# A minibinder for dephospho-CoA kinase, side chain by side chain

A phenylalanine at the end of a helix offers a broad aromatic surface on dephospho-CoA kinase, the enzyme that completes coenzyme A synthesis. The kinase from the Terrabacteria group was the target for these variants of a 67-residue, three-helix minibinder. All structures and outcomes here were computed, so the rankings reflect predictions rather than measured affinities.

Target sequence: MDSREREDRVTAFVIGLTGPIGAGKSTVAAILRELGAKVLDADAIVRDEQSRGTIGYSAIVQQFGTKVLGEDREIDRAKLAEEVFGDPLKLQRLERIMHPRVIARILQARAMLGDKDVLVIEAIKLLESDLRNACDAVWVVLTPRPAMIERLSARGMPKREAELRLANQLTDQQYRTAADVVIENDGDRDRTRERVGEAWAGLRRARA

Starting binder: MKPLSEMSVSELIKYAFHLIDMYGGMPGQKKSLRKVYEEYLKRKSSFSEEEREKGEPVFDVVKEHLK

The predicted pose of the binder on its target:
Amino acid sequence: MDSREREDRVTAFVIGLTGPIGAGKSTVAAILRELGAKVLDADAIVRDEQSRGTIGYSAIVQQFGTKVLGEDREIDRAKLAEEVFGDPLKLQRLERIMHPRVIARILQARAMLGDKDVLVIEAIKLLESDLRNACDAVWVVLTPRPAMIERLSARGMPKREAELRLANQLTDQQYRTAADVVIENDGDRDRTRERVGEAWAGLRRARA
Amino acid sequence: MKPLSEMSVSELIKYAFHLIDMYGGMPGQKKSLRKVYEEYLKRKSSFSEEEREKGEPVFDVVKEHLK
Repeated sequence: MDSREREDRVTAFVIGLTGPIGAGKSTVAAILRELGAKVLDADAIVRDEQSRGTIGYSAIVQQFGTKVLGEDREIDRAKLAEEVFGDPLKLQRLERIMHPRVIARILQARAMLGDKDVLVIEAIKLLESDLRNACDAVWVVLTPRPAMIERLSARGMPKREAELRLANQLTDQQYRTAADVVIENDGDRDRTRERVGEAWAGLRRARA
Repeated sequence: MKPLSEMSVSELIKYAFHLIDMYGGMPGQKKSLRKVYEEYLKRKSSFSEEEREKGEPVFDVVKEHLK
């Protein structure tokens, strides 16, 4: 198979999986993995691309200096966070370094898969980033607001804080408008599995 | 992205929650989150009543995260 054929032919289908905090994206991702999808966590890719010997590592050190390194000369995640998160301009610079690296990793993973395979990119801020452009479809996990608050509360978030967080995220309608597929995760795992299974079967039929 | 001093109250809120979500409890996160909180306090008297009504409950939560 020559390089031109690889560039032109249909490759693995890429799903961007996203949704608000507390919606249960990890539950849907786990089900998709069970169905045979390769699932990548965009945050994990960012960490891998910050390891010594990567293009991302070199670019971060060039931009922010060696002060973001630990004693082992790896990027210290806490030092990097402290350096950039107090300054939105520095966060923007970091994003400009990291998003192309994540996209390159997605394309590499896609190229190693067959044309009947499915690649899932789990990302919290998919809709707000260039990562969306690497995806063939956007799948959104949604949960009724009371269930989201209960799930967040079970994880230790005070209920008042959960309400404020949800009030300051994309609305349910904004998520629905951006989605190619909506997975309703209403608290019943068996029903959620059924909904994911139906969406999966539909994807498989469309690609046959 | 804007400097903190140019952010609206809504933008400060979104940024504060982003920092809490990504780095709650980690070293360095509190320093960064404190800068956002101090920016709100610095400009609080300049915000409209409507803006303060949005910001006050959020920055009360942010204050708890700084303890």

Each round altered the parent sequence, meaning the best design so far, and changes were carried forward only when they improved on it.

## Round 1: L4F+S32R

In the starting binder, loop residue L4 rested on target P88, while S32 in helix 2 lay against target F85 and hydrogen-bonded to the G86 backbone. With L4F+S32R built in, the target was predicted to find the binder a looser partner.

The variant could not be placed reliably. Arginine may have been too long for serine's spot against the backbone, but the two changes were not separated.

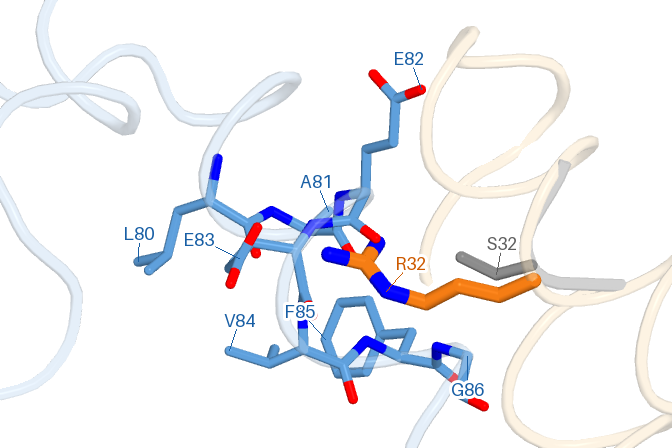
S32R overlaid on the parent's pose near target F85 and G86, with the old side chain gray, the new one orange and target residues blue. Dashes in these pictures mark polar contacts in a single prediction; the text goes by what most predictions agree on, which may be fewer bonds.

## Round 2: G28R

Binder G28, in the loop after helix 1, only grazed target E82. G28R left predicted binding about as tight as that of the parent sequence.

The arginine formed a salt bridge with E82, but binder M1 and Y23 lost their packing on target Q92 and F85, respectively. These effects may have cancelled, and the change was dropped.

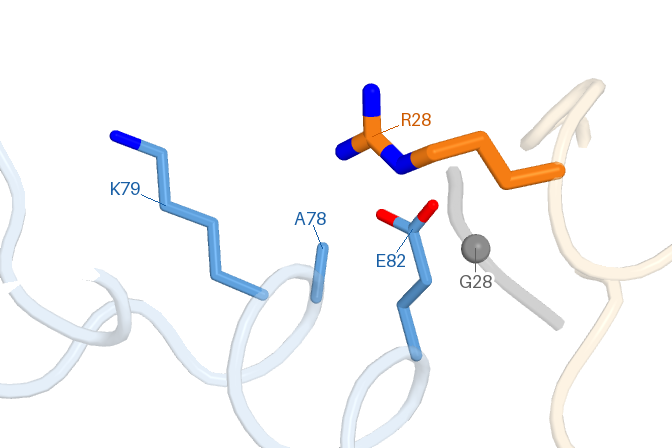
G28R beside target A78, K79 and E82.

## Round 3: F17M

F17, in the binder's first helix, lay across target L164, R165 and N168. The F17M change decreased the binder's predicted affinity.

No dependable pose emerged. Methionine is hydrophobic too, but its flexible chain probably covered this stretch of helix less well than a flat ring.

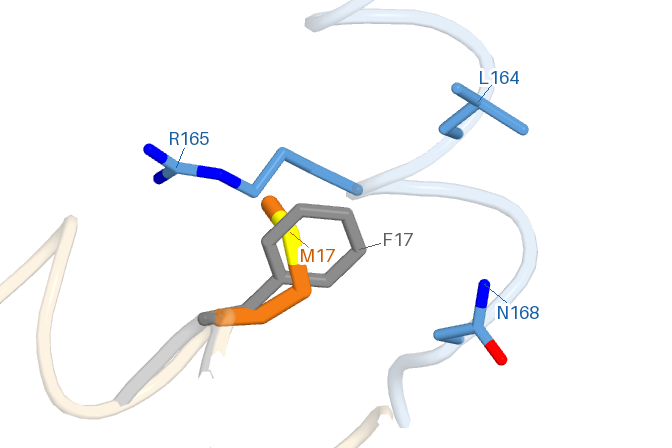
F17M overlaid on the parent's pose beside target L164, R165 and N168.

## Round 4: F17V

Valine next replaced the same binder ring that covered target L164, R165 and N168. In the predictions, the F17V variant seemed to bind less strongly than the parent sequence.

Its placement was also uncertain. With both a flexible and a short, branched replacement falling behind, the position appeared to need size and shape as well as hydrophobicity.

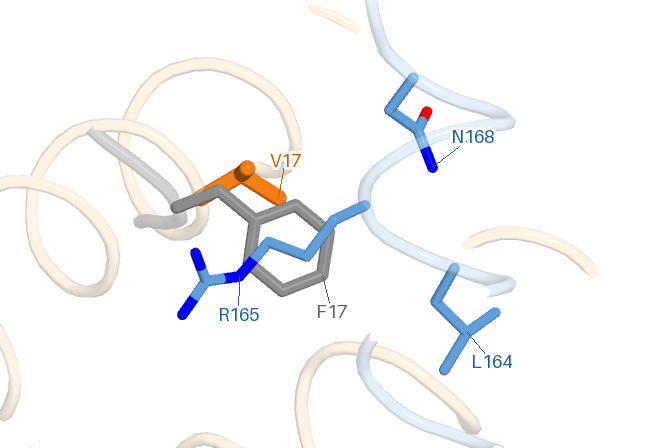
F17V superimposed on the parent's pose near target L164, R165 and N168.

## Round 5: Y15I+P27L

Binder Y15, in helix 1, hydrogen-bonded to the target's F85 backbone and leaned on P88 and L91, while loop residue P27 brushed target A78. Given Y15I+P27L, the binder was predicted to be an essentially unchanged partner for the target.

Isoleucine cannot make tyrosine's side-chain hydrogen bond, and without a trustworthy pose the tie went unexplained. Neither change was kept.

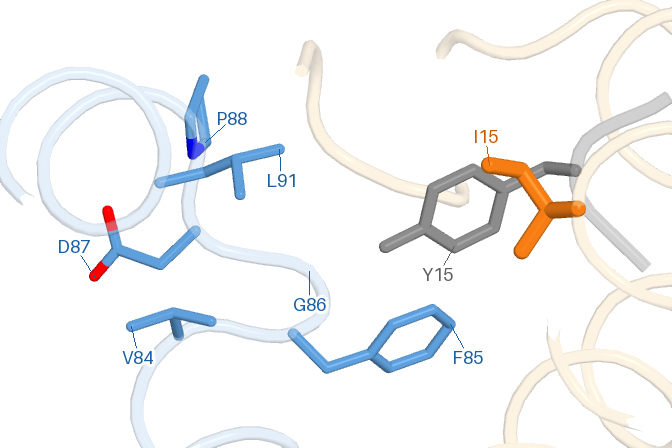
Y15I with target F85, P88 and L91.

## Round 6: D21E+P27L

D21, in binder helix 1, formed a salt bridge with target R165, and binder P27 lay at the edge of target A78. D21E+P27L was predicted to make a looser binder than the parent sequence.

The new contacts could not be established. Since P27L had also appeared in a tied variant, suspicion fell on glutamate's extra length, although D21E was never tested alone.

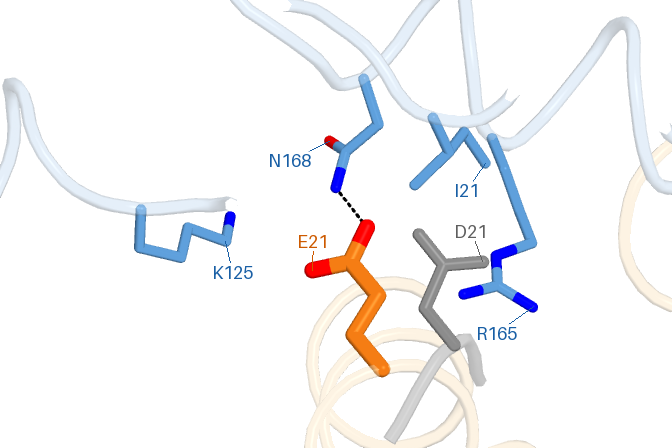
D21E among target I21, K125, R165 and N168.

## Round 7: I13Y+D21Y

Two residues of binder helix 1 became tyrosines: I13, which touched target N168, and D21, the charge partner of target R165. Together these changes lowered the computed affinity.

There was no convincing pose to inspect. Losing the salt bridge was a plausible cause, as was crowding by either new ring.

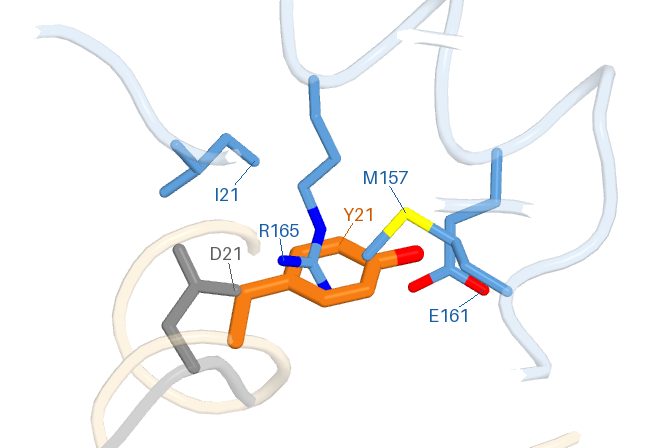
D21Y laid onto the parent's pose near target I21, M157, E161 and R165.

## Round 8: V58N+H65R

In binder helix 3, V58 scarcely reached target L164 and N168, while H65 sat against target E161 and hydrogen-bonded to it. As modelled, the V58N+H65R variant appeared to bind far more strongly than the parent sequence, and it became the new parent.

N58 hydrogen-bonded to target N168, and R65 formed a salt bridge with E161 despite the nearby positive charge of target R165. Elsewhere, binder M22 met target K125, Q29 met F85, and S32 bonded to the A81 backbone, while binder M1 lost its hydrogen bond to Q92 and I13 left N168. Better polar pairing probably helped, though neither change could be credited alone.

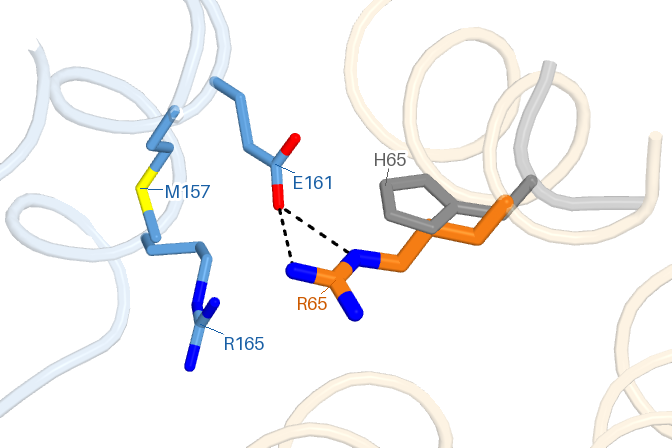
H65R beside target M157, E161 and R165.

## Round 9: Y23L

Y23, in binder helix 1, now rested on target F85 and L91 and hydrogen-bonded to E95. With Y23L introduced, the target was expected to find the binder a looser partner.

Leucine touched target A81 and F85 but no longer engaged L91 or E95. Binder H18 also lost its bond to E95, amid other contacts gained and lost. Tyrosine's reach and hydroxyl apparently suited this boundary between nonpolar and charged surface.

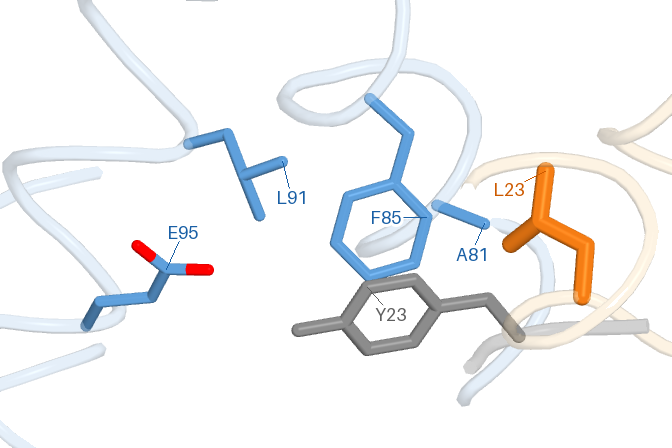
Y23L with target A81, F85, L91 and E95.

## Round 10: D21L+M26E

Binder D21 by now made salt bridges with both K125 and R165 of the target, and loop residue M26 lay against target R77 and F85. D21L+M26E made for a far looser predicted binder than the parent sequence.

No reliable pose was found. Leucine could not pair with the two positive residues, a likely cost, although this round alone could not apportion the loss.

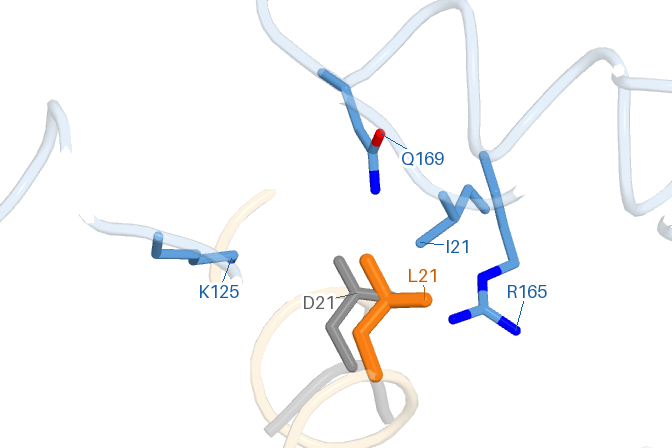
D21L overlaid on the parent's pose among target I21, K125, R165 and Q169.

## Round 11: I20L+M26E

I20, in binder helix 1, made only glancing contact with target R165, while binder M26 rested on target R77 and F85. The I20L+M26E changes increased predicted affinity, and both were carried forward.

E26 formed a salt bridge with R77 and still touched F85. L20 remained marginal, and binder P57 lost contact with target L164. The new charge pair was the likelier source of the gain, though it was not isolated. In hindsight, this pointed to D21L as the trouble in round 10.

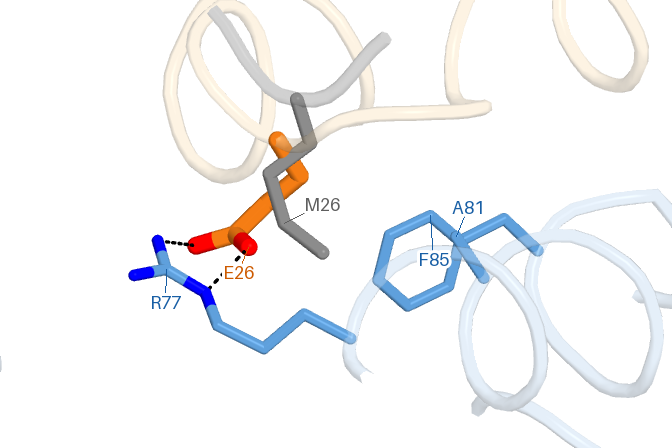
M26E near target R77, A81 and F85.

## Round 12: P3A+E26S

Two binder loop residues changed: P3, which skimmed target L89, and E26, which paired with target R77 and touched F85. The P3A+E26S variant seemed, by computation, to bind far less strongly than the parent sequence.

Neither new residue held a lasting target contact. Binder Q29 also slipped off F85, though K35 gained contact with target G86. Serine lacks glutamate's charge and reach, which probably mattered, but P3A may have contributed.

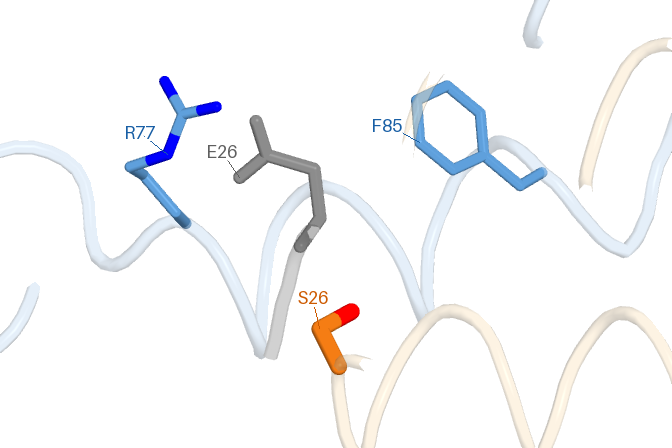
E26S with target R77 and F85.

## Round 13: S32M+V61Y

Binder S32 touched target F85 and hydrogen-bonded to the backbone at A81 and G86, while V61 in helix 3 sat against target E161 and L164. Once S32M+V61Y was built in, the binder was predicted to be a much looser partner.

Its position on the target was uncertain. Methionine removed the bonding hydroxyl, and either larger side chain might have crowded the interface.

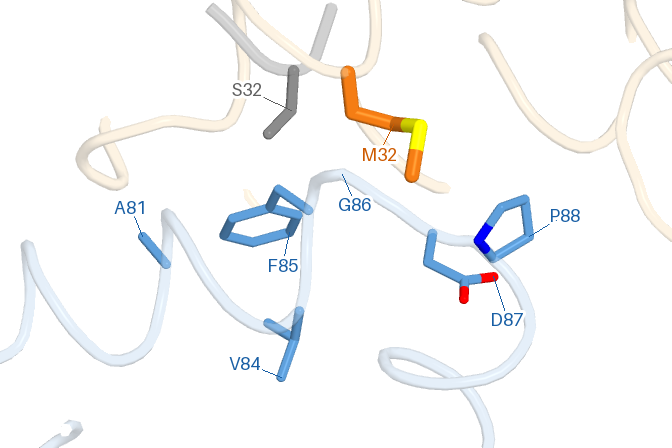
S32M beside target A81, F85 and G86.

## Round 14: Q29Y

Q29, in binder helix 2, lay against target F85. Relative to the parent sequence, Q29Y was expected to give a looser binder.

The tyrosine only brushed target A81 and F85. Aromatic rings can pack well together, but this rigid one apparently could not find a useful angle.

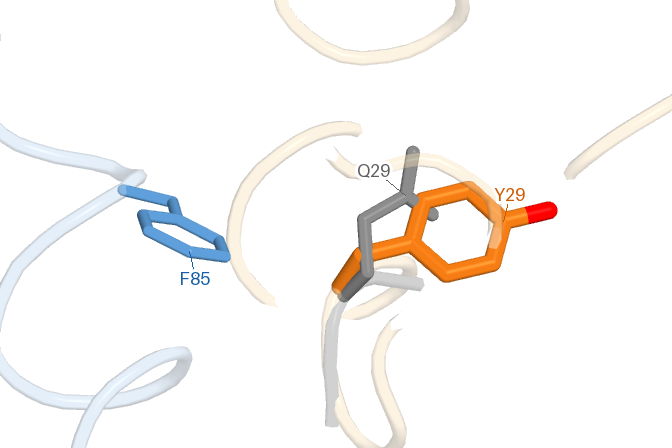
Q29Y next to target F85.

## Round 15: Q29L

Leucine was then tried in place of binder Q29, the glutamine resting on target F85. The Q29L change raised the binder's predicted affinity and was kept.

L29 also packed against F85, so no new partner explained the gain. A compact nonpolar side chain probably suited the ring better than polar glutamine or bulky tyrosine.

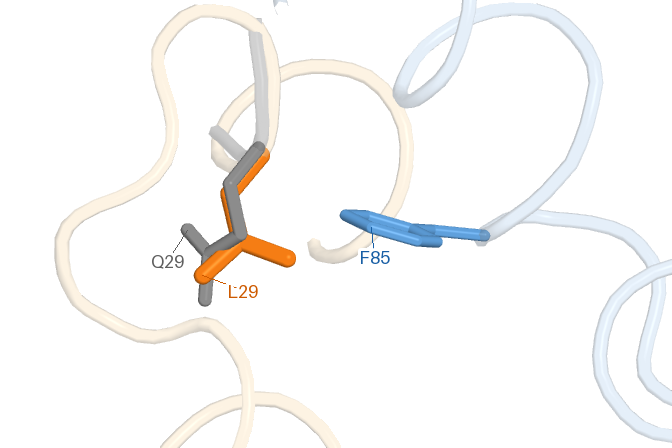
Q29L next to target F85.

## What the target wants from a binder

The best design of the series carried I20L+M26E+Q29L+V58N+H65R. It ranked far above the start, with a confidently predicted interface.

Final binder: MKPLSEMSVSELIKYAFHLLDMYGGEPGLKKSLRKVYEEYLKRKSSFSEEEREKGEPNFDVVKERLK

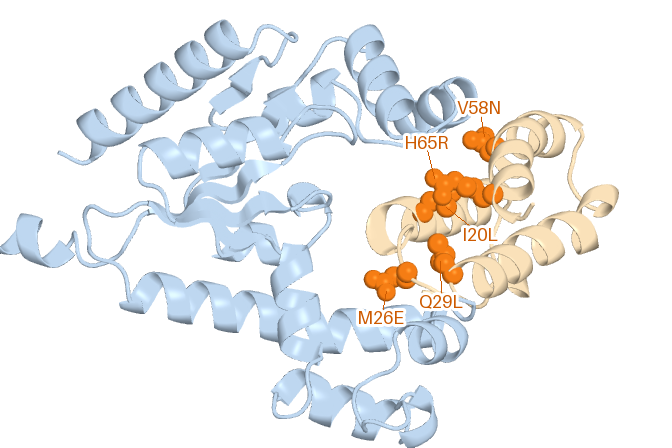
The whole final complex, with the target pale blue, the binder pale orange and side chains that differ from the start as orange spheres.

The predictions favored surrounding target F85 with well-fitted, largely nonpolar side chains, including binder L19, Y23 and L29. Beside them, small S32 bonded to the target backbone, and Y23 also reached target E95. On the target helix bearing L164, R165 and N168, the ring of binder F17 was preferred to methionine or valine.

Around these patches, the favored designs matched the target's polar groups: binder D21 with K125 and R165, E26 with R77, N58 with N168, and R65 with E161. Support for these pairings, and for S32, came from combined changes, so their individual worth remained an inference.

The predictions argued against tyrosine at binder position 29 and against giving up the rings at 17 or 23. More tentatively, they disfavored enlarging S32, lengthening D21, or removing the negative charge at 21 or 26. A new salt bridge at position 28 brought no net gain, so an added contact should be weighed against whatever is lost elsewhere.